Substitutions in an antibody Fv against a Plesiomonas cytoplasmic protein

Our target is a cytoplasmic protein from Plesiomonas, or possibly one domain of it: MKLNETHVYACSPEQLLPYFTAPERVVAKYQGLKADKVRVMDHEVDGDSVTIATSRDMKNNAPAMLRSVLGDSNRLQQYEQWQLQENYYQCRIKVELVGIPVSIEGTLLITPTAEGCQNQIALDISCGIPFIGGKVTDYIVRDCRALMQSEYRYLQQQISADITTA

Our starting binder is this antibody Fv: VH: QVQLVQSGAEVKKPGASVKVSCKASGYTFIYYDINWVRQAPRQGLEWMGMIDAIDGETRYAQKFKDRVTMTRDTSTSTVYMELSSLRSEDTAVYYCARQPNARWVRPSEYWGQGTLVTVSS VL: DIVMTQTPLSLSVTPGQPASISCRSSESLLDVHGYNYLYWYLHKPGQPPQLLIYLASKRASGVPDRFSGSGSGTDFTLKISRVEAEDVGVYYCMQDFEVPYTFGGGTKVEIK

Predicted complex (target, then binder):
């Protein structure tokens, strides 16, 4: 099931990127979004390539019918591989729920705009649970969209504060 | 460059305790777990347990649960493994490691140089 | 605890010849996402263990392509296509599917 969004920011691509690739910024972001046990699992920089892997616990708001499958909270493991080009930043992203056959795969593309930059997000959500996988996927898409909007507002607020202080 | 530097070799008598240190550098200490693995002479590798550097939460192999204590000091980026009621079969090289947290990603894995603990009367 | 059984216990190999090491787990190491939590290490005297293969089949950084891993579920194999002098040591499989993490008994590889 596909999910596409475009997020716009009043900062340069270079000012946005650390919120995705700098371990301290990534940890602070997910803690600000009320994740528990935020951990950096890997961080490597090799020329124009940045890899970051993280883990976090998120409480869910799943309907009662889905709680037998999803429980009260989920551990998310997220992998991002960034390629840093002169005029754009591209990421391949994968997010998996620990112990549940739900995965999110896709791309992020950060490009400059006249007013700052944008992040074009394209995700594909899948669930391998027989019989109820479609209902689980429908919930995950709604939850993912809500979390993406919360992250977007968080980043807009952080960037606004950084620019004002600078 | 991630480094894990362990304390030096120790000689102990049966019934004593040993405390091995593992000082981490080159990465943000609180984001990663540290595992302890040992190898007795002519034996295989044996996992002893692990500690989460953020909150100090530990998990021990059942064999060691009553005798092992793992702690950390975030101000010095150091993990400690203490093994009590030592026996001759505890003679081994003890390793700390930032092992892969196992997953779909390519793990970065780093090991300390090892600490020989000899238990003899 | 998940028991890891390696065979053989030792290999004596002519340089340039292949070697094969088997590892069997008492429980499946395959998760709901299709990953096998099985790892291969080489332990040389005087050095810490070195990761060779992760997730059953993926080579760690800097590991030569003569090393390959295969298998799924409970049965896994490490192959060395052409054994070289630097490959001498003890090979271990390891699982981190569940705590406690467990190693196989080891396979000693020597050059004839």
């Amino acid at each position: 099931m596909k999910l596409n969004e475009t997020h716009v920011y009043a900062c340069s691509p270079e000012q946005l990127l650390p919120y995705f690739t700098a371990p301290e910024r990534v940890v602070a972001k997910y803690q600000g979004l009320k994740a528990d046990k935020v951990r950096v699992m890997d961080h490597e920089v090799d020329g124009d390539s940045v890899t970051i892997a993280t883990s976090r616990d998120m409480k869910n708001n799943a309907p009662a019918m889905l709680r037998s499958v999803l429980g009260d909270s989920n551990r998310l493991q997220q992998y991002e591989q960034w390629q840093l080009q002169e005029n754009y930043y591209q990421c391949r992203i994968k997010v998996e729920l620990v112990g549940i056959p739900v995965s999110i795969e896709g791309t992020l593309l950060i490009t400059p705009t006249a007013e700052g930059c944008q992040n074009q997000i394209a995700l594909d959500i899948s669930c391998g649970i027989p019989f109820i996988g479609g209902k689980v996927t429908d919930y995950i898409v709604r939850d993912c969209r809500a979390l993406m909007q919360s992250e977007y507002r968080y980043l807009q607020q952080q960037i606004s504060a950084d620019i004002t202080t600078a | 460059q991630v480094q894990l530097v362990q304390s030096g070799a120790e000689v102990k008598k049966p019934g004593a305790s040993v405390k091995v240190s593992c000082k981490a550098s080159g990465y943000t200490f609180i984001y990663y777990d540290i595992n302890w693995v040992r190898q007795a002479p002519r034996q295989g590798l044996e996992w002893m347990g692990m500690i989460d550097a953020i909150d100090g939460e530990t998990r021990y192999a059942q064999k060691f649960k009553d005798r092992v204590t793992m702690t950390r000091d975030t101000s010095t980026s150091t993990v400690y493994m203490e093994l009590s009621s030592l026996r001759s079969e505890d003679t081994a090289v003890y390793y700390c490691a930032r092992q892969p947290n196992a997953r779909w990603v390519r793990p970065s894995e780093y090991w300390g140089q090892g600490t020989l603990v000899t238990v003899s009367s | 605890d998940i028991v890891m059984t390696q065979t053989p216990l030792s290999l004596s190999v002519t340089p340039g010849q292949p070697a094969s090491i088997s590892c069997r787990s008492s429980e499946s190491l395959l998760d709901v996402h299709g990953y096998n939590y099985l790892y291969w290490y080489l332990h040389k005297p005087g050095q810490p263990p070195q990761l060779l293969i992760y997730l059953a089949s993926k080579r760690a950084s800097g590991v030569p392509d003569r090393f390959s891993g295969s298998g799924s579920g409970t049965d896994f194999t490490l192959k060395i296509s052409r054994v070289e002098a630097e490959d001498v040591g003890v090979y271990y499989c390891m699982q981190d599917f569940e705590v406690p993490y467990t190693f196989g008994g080891g396979t000693k590889v020597e050059i004839k």

The site lies mostly on the target's strands. One stretch runs from R39 through V40 and M41 to the acidic D42 and E44. Another presents Q77, Q78 and Y79, and a third leads past K94 and E96 into a loop from V98 to P101. The heavy chain, HC, covers the first two stretches, while the light chain, LC, meets E96 and the loop.

Binder residues always carry HC or LC, and unprefixed residues belong to the target. Numbering is sequential along each chain, with no antibody scheme applied. Every structure and binding effect I describe is computed, and none is an experimental finding. Each mutant is made from the current lead, the best design so far, and compared with it.

1. Put simply, HC W104L is predicted to make this binder stick to the target less tightly. The tryptophan, in CDR-H3, lies against Q77, Q78 and Y79, and with leucine the binder can no longer be placed reliably. I infer that this surface suits a broad, flat ring system, which a smaller, branched side chain cannot replace. The starting design remains the current lead.

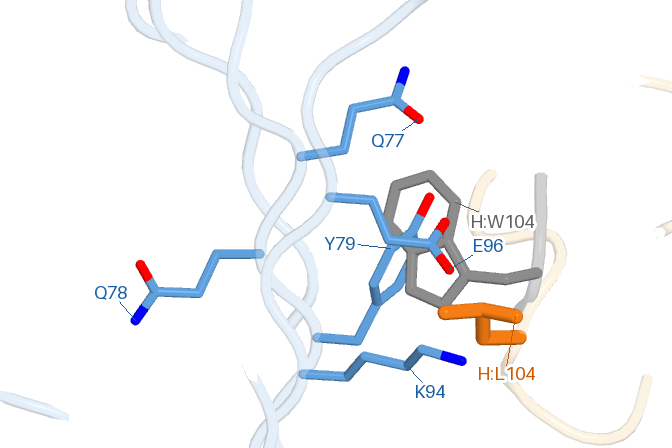
HC W104L is shown with the old side chain in gray, the new one in orange, and target residues Q77, Q78, Y79, K94 and E96 in blue. These views use one predicted model apiece and draw its polar contacts as dashes; the text goes by what most predictions agree on, which may be fewer bonds.

2. Now, when it comes to HC V105D with LC V32I, predicted binding gets much worse. HC V105 in CDR-H3 rests on A53 and Y79, while LC V32 in CDR-L1 rests on G99, I100 and P101. The mutant has no dependable structure to inspect. Burying a charge against alanine and an aromatic ring could be costly, but isoleucine could also crowd the loop, and we cannot separate the two.

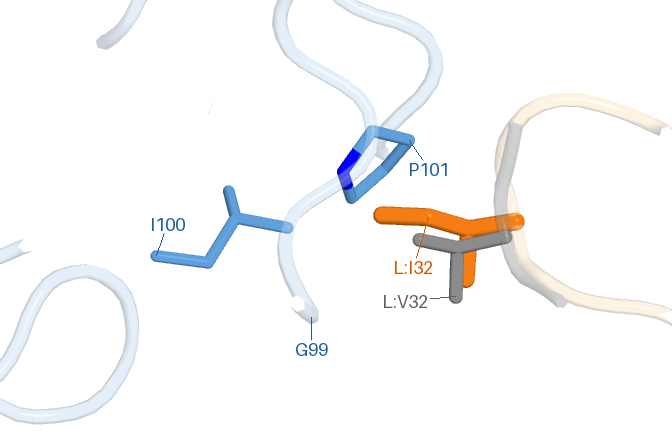
LC V32I is overlaid on the earlier design's pose, beside target residues G99, I100 and P101.

3. My reading of the prediction is that HC P100S with LC Y35H greatly strengthens binding. In CDR-H3, the proline has no lasting contact with the target, whereas serine hydrogen-bonds to D42. In CDR-L1, histidine keeps the packing and hydrogen bond that tyrosine makes with E96. The binder also shifts, so that HC Y32 packs against and hydrogen-bonds to D42, and HC Y31 trades V27 for H43. HC E57 loses its salt bridge to K37, and HC R103 leaves Q77. Better bonding around D42 is a plausible explanation, though neither substitution is tested alone. Both go forward in the current lead.

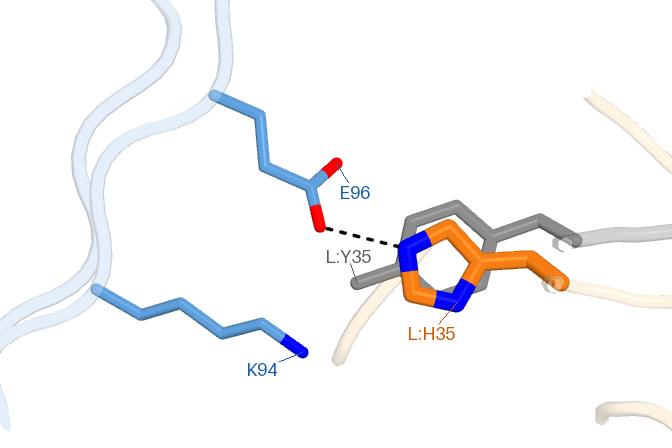
LC Y35H is shown with target residues K94 and E96.

4. Introduced into this binder, HC Y31V with HC S100F is a large setback for predicted binding. HC Y31, in CDR-H1, spans P23, V40 and H43, and HC S100 bonds to D42. Where the mutant sits is uncertain. Valine offers less reach than tyrosine, and phenylalanine puts a bulky ring in place of a small hydrogen-bond donor, so either could be responsible.

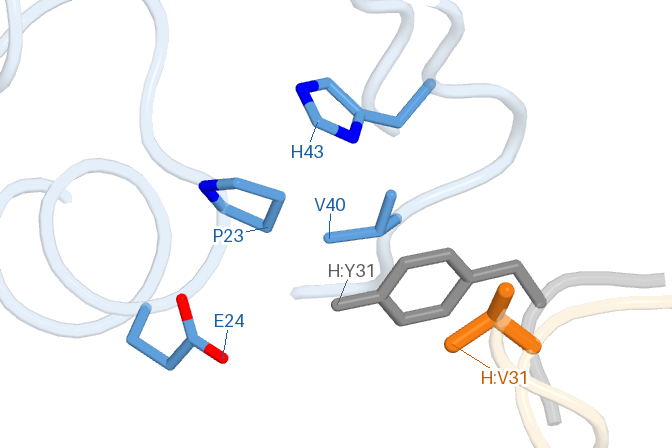
HC Y31V is superimposed on the earlier design's pose, with target residues P23, E24, V40 and H43.

5. Put simply, HC R106K with LC H33R is expected to make the binder stick far less tightly. HC R106, in CDR-H3, forms salt bridges with D42 and E44 and a hydrogen bond with T51. LC H33, in CDR-L1, touches E96 and P101 and hydrogen-bonds to the backbone of L97, I100 and V102. No trustworthy arrangement emerges for the mutant. Lysine preserves the charge, so the long arginine looks like the more disruptive change, but this pair alone cannot tell us.

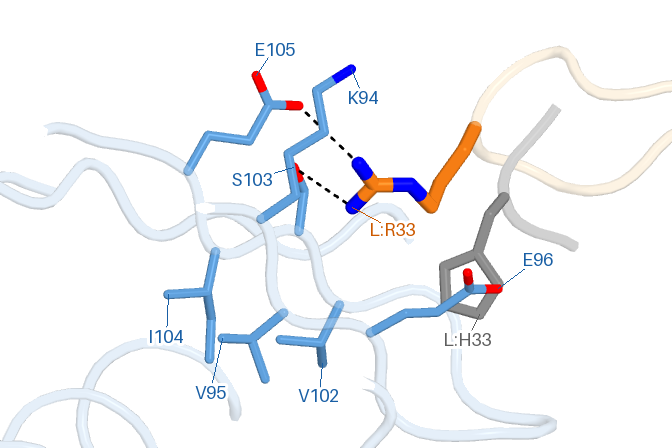
LC H33R appears with target residues K94 to E96 and V102 to E105.

6. Now, when it comes to HC R106K with LC H33N, predicted binding stays about where it was. Lysine keeps the salt bridges to D42 and E44 but lets go of T51, and HC R98 gains a salt bridge to E44. Asparagine gives up histidine's packing yet hydrogen-bonds to the backbone of L97, G99 and I100. Since the previous mutant has the same lysine, the gap between them comes from LC position 33. The current lead is unchanged.

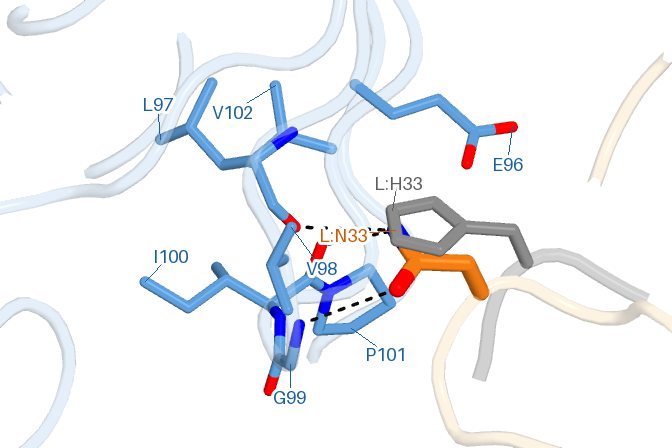
LC H33N is shown beside target residues E96 through V102.

7. My reading is that LC H33F sharply weakens predicted binding. The histidine's bonds to the target backbone give way to a complex too uncertain to interpret. Phenylalanine is aromatic too, but it is larger and its ring has no polar atoms. Taken with the asparagine result, this suggests that the loop prefers a compact, polar partner.

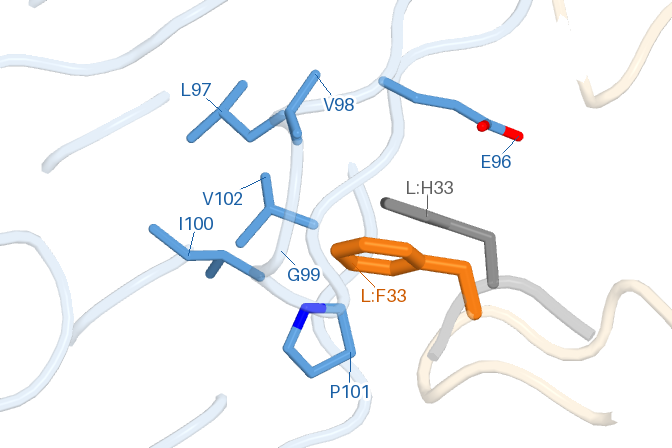
LC H33F is laid over the earlier design's pose, with target residues E96 through V102.

8. Introduced into this binder, HC Y32E is a major setback for modelled binding. This CDR-H1 tyrosine leans on D42 and hydrogen-bonds both to it and to the backbone of H43. Glutamate instead brings a negative charge close to D42. HC S100 also loses its bond to D42, and HC N101 loses its backbone pairing with M41. Repulsion and the missing ring probably unsettle the whole neighbourhood.

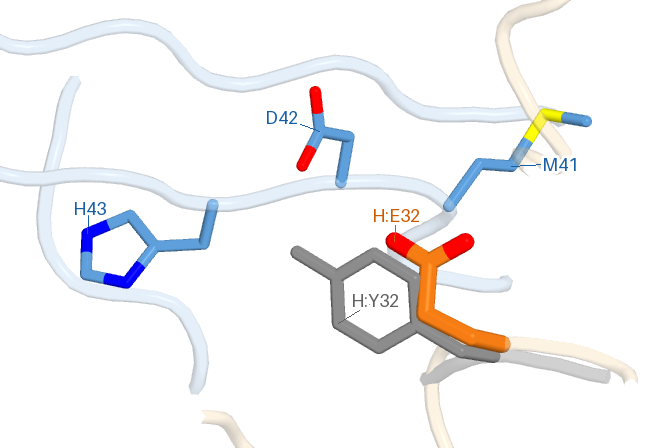
HC Y32E is shown with target residues M41, D42 and H43.

9. Put simply, LC H33R on its own is predicted to make the binder stick much less tightly. Histidine fits against E96 and the backbone around the loop, whereas the arginine mutant finds no convincing position on the target. This substitution is therefore enough to produce a loss like that of mutant 5. Arginine donates hydrogen bonds readily, so I suspect its length or its charge.

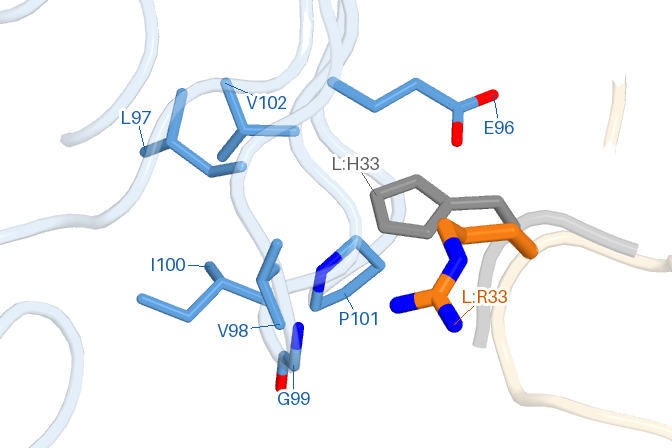
LC H33R is placed on the earlier design's pose, alongside target residues E96 through V102.

10. Now, when it comes to HC W104H with LC V32W, computed binding gets far worse. In the current lead, HC W104 covers Q77, Y79 and E96, and LC V32 nestles against G99, I100 and P101. The mutant's contacts cannot be read with confidence. Shrinking the HC ring recalls mutant 1, and a tryptophan may be too big for the target's loop, but their shares of the loss are unknown.

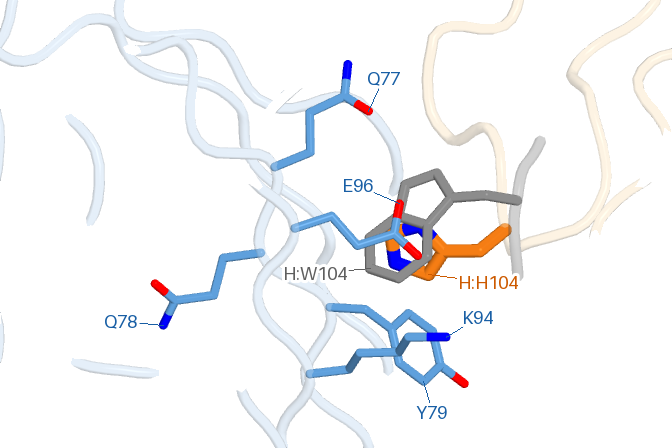
HC W104H appears with target residues Q77, Q78, Y79, K94 and E96.

11. My expectation from the model is that HC Y31F with HC Y32P weakens binding. Phenylalanine does not hold the tyrosine's contacts with P23, V40 and H43, and proline touches M41 in place of bonding to D42 and H43. The binder moves, losing the HC S100 bond to D42, the HC N101 backbone bond to M41 and the HC W104 contact with E96. In exchange, HC I54 meets R39, HC E57 pairs with K37, and LC H33 packs against V102. These gains apparently do not repay the lost hydrogen bonds.

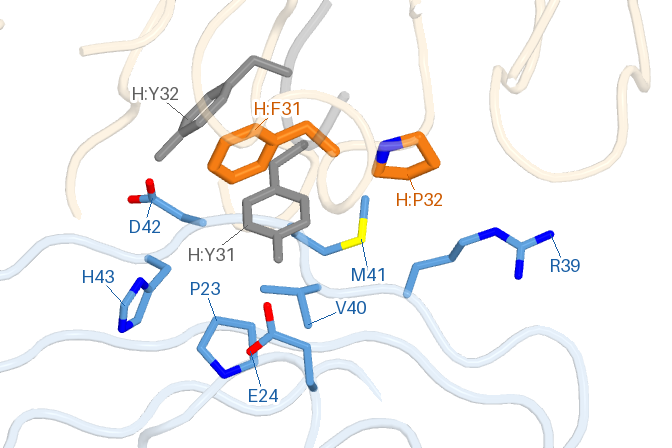
HC Y31F and HC Y32P are shown with target residues P23, E24 and R39 through H43.

12. Introduced together, HC Y31Q and LC V32Y are a severe setback for predicted binding. Glutamine removes the ring that lies on P23, V40 and H43, and tyrosine adds one where valine meets G99, I100 and P101. The resulting placement is unreliable. Lost packing in one spot and crowding in the other are both reasonable, though unproven, explanations.

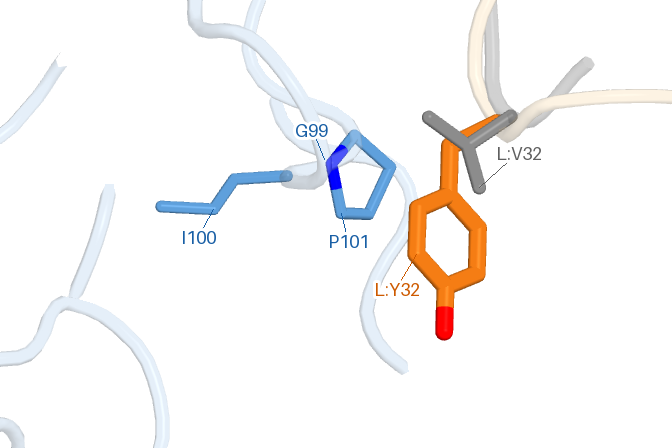
LC V32Y is shown beside target residues G99, I100 and P101.

13. Put simply, HC N101R with HC V105M is predicted to make the binder stick more tightly. Both sit in CDR-H3. Arginine retains asparagine's packing and backbone pairing with M41, and adds packing on R39 and a hydrogen bond to the V40 backbone, although it brings its positive charge near that of R39. Methionine keeps valine's contact with Y79 and extends to K94. The added reach seems to outweigh any repulsion, without our knowing from this pair which substitution matters more. This mutant becomes the current lead.

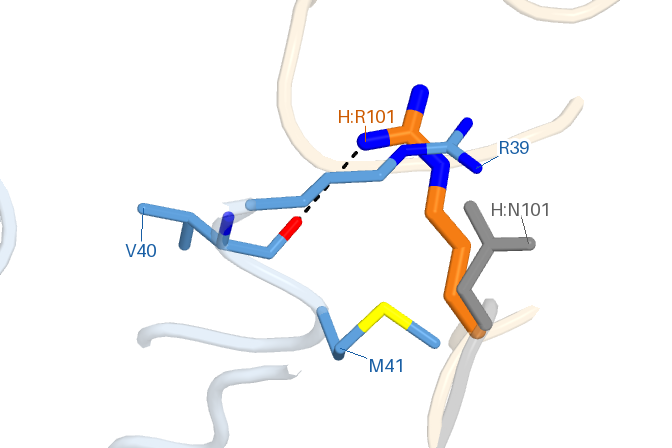
HC N101R is shown with target residues R39, V40 and M41.

14. Now, when it comes to HC I54N with HC R106Q, modelled binding stays roughly where it was. HC position 54, in CDR-H2, makes no persistent contact with either side chain. Glutamine loses the arginine's salt bridges to D42 and E44 and its contacts with T51 and Y79, while HC S108 gains a hydrogen bond to E44. The contacts do not really explain why so large a loss costs so little. Neither substitution is kept.

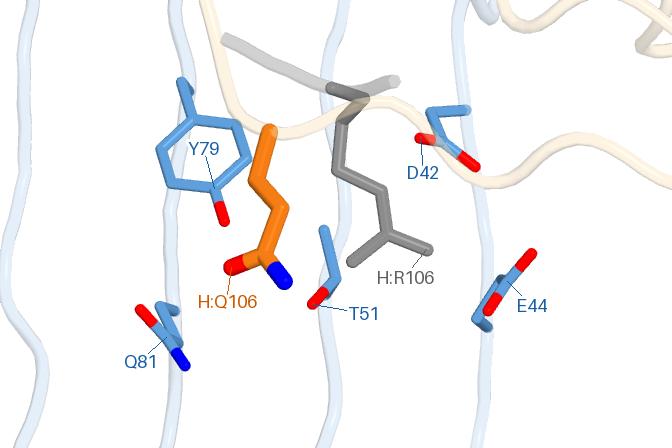
HC R106Q appears with target residues D42, E44, T51, Y79 and Q81.

15. My reading of the computation is that HC I54E strengthens binding. Where isoleucine has no regular partner, glutamate forms a salt bridge with R39. This is a single substitution, so it earns the credit. The neutral asparagine in the previous mutant makes no such contact, which points to charge, perhaps helped by length. An acid here might also ease the closeness of HC R101 to R39. HC I54E joins the current lead.

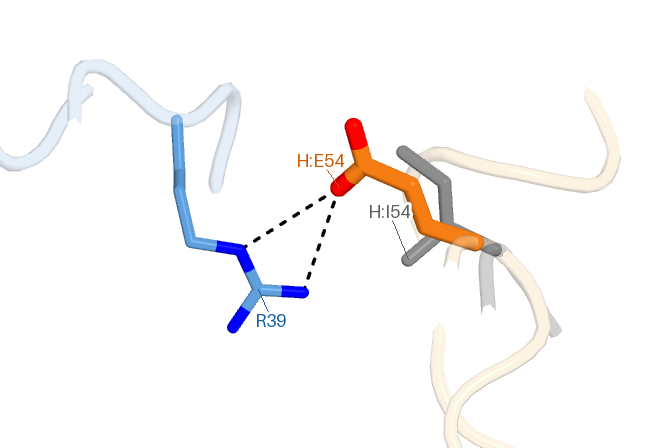
HC I54E is shown with target residue R39.

16. Introduced into this binder, HC R101N with LC H33Y is a large setback for predicted binding. The restored asparagine only packs against M41, without the arginine's hydrogen bonds or its contact with R39. Tyrosine touches E96 and I100 and bonds to the backbone of L97, G99 and I100. However, LC V32 comes away from G99 and I100, and LC H35 stops packing against E96. New links from HC R98 and HC S108 to E44 do not compensate. The larger ring may displace its neighbours, though either substitution could contribute, and both are dropped.

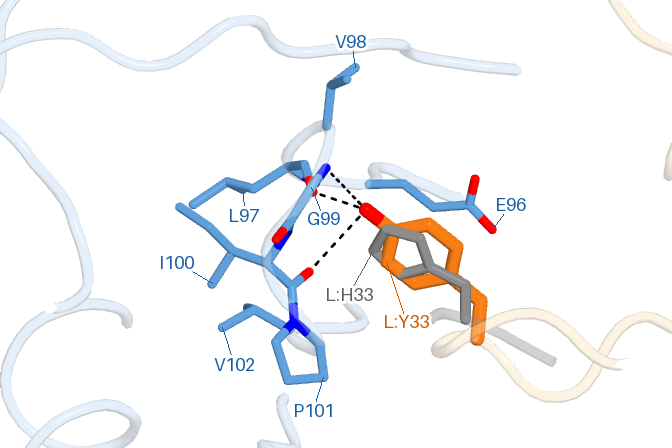
LC H33Y is shown beside target residues E96 through V102.

The best design of the series is mutant 15, which carries HC I54E, HC P100S, HC N101R, HC V105M and LC Y35H. It is predicted to bind far better than the start, and its interface is modelled with confidence.

Here is its sequence: VH: QVQLVQSGAEVKKPGASVKVSCKASGYTFIYYDINWVRQAPRQGLEWMGMIDAEDGETRYAQKFKDRVTMTRDTSTSTVYMELSSLRSEDTAVYYCARQSRARWMRPSEYWGQGTLVTVSS VL: DIVMTQTPLSLSVTPGQPASISCRSSESLLDVHGHNYLYWYLHKPGQPPQLLIYLASKRASGVPDRFSGSGSGTDFTLKISRVEAEDVGVYYCMQDFEVPYTFGGGTKVEIK

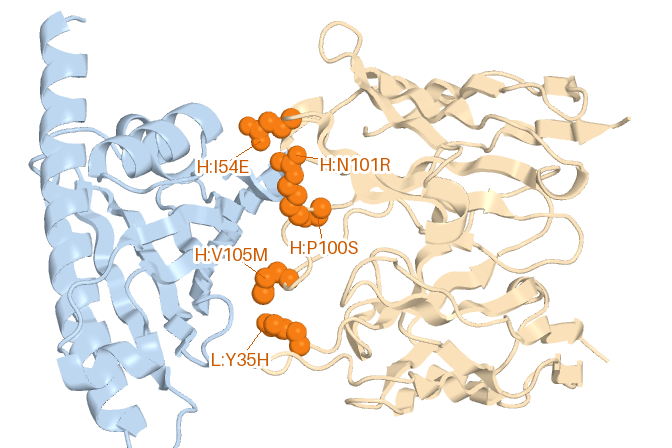
The whole final complex has the target in pale blue, the binder in pale orange, and side chains that differ from the start as orange spheres.

So what does this target want? Along the strand from R39 to E44, the predictions favor hydrogen bonds and well-placed charge. That means tyrosines at HC 31 and HC 32, a small donor such as serine at HC 100 facing D42, and glutamate at HC 54 joining HC D52 against R39. HC R106 pairs with D42 and E44, but appears replaceable by lysine or glutamine in the combinations tried.

Around Q77 and Y79, they favor tryptophan at HC 104 and a hydrophobic side chain at HC 105, where methionine does well together with an arginine at HC 101 lying along M41. At E96 and the loop, they favor valine at LC 32, a compact polar residue such as histidine or asparagine at LC 33, and a hydrogen-bonding ring at LC 35. Several of these preferences rest only on paired substitutions.

The clearest things to avoid, by these predictions, are an acid at HC 32 beside D42, a smaller side chain at HC 104, and a long or bulky one at LC 33. With less certainty, they also argue against a charge at HC 105 and extra bulk at HC 100 or LC 32.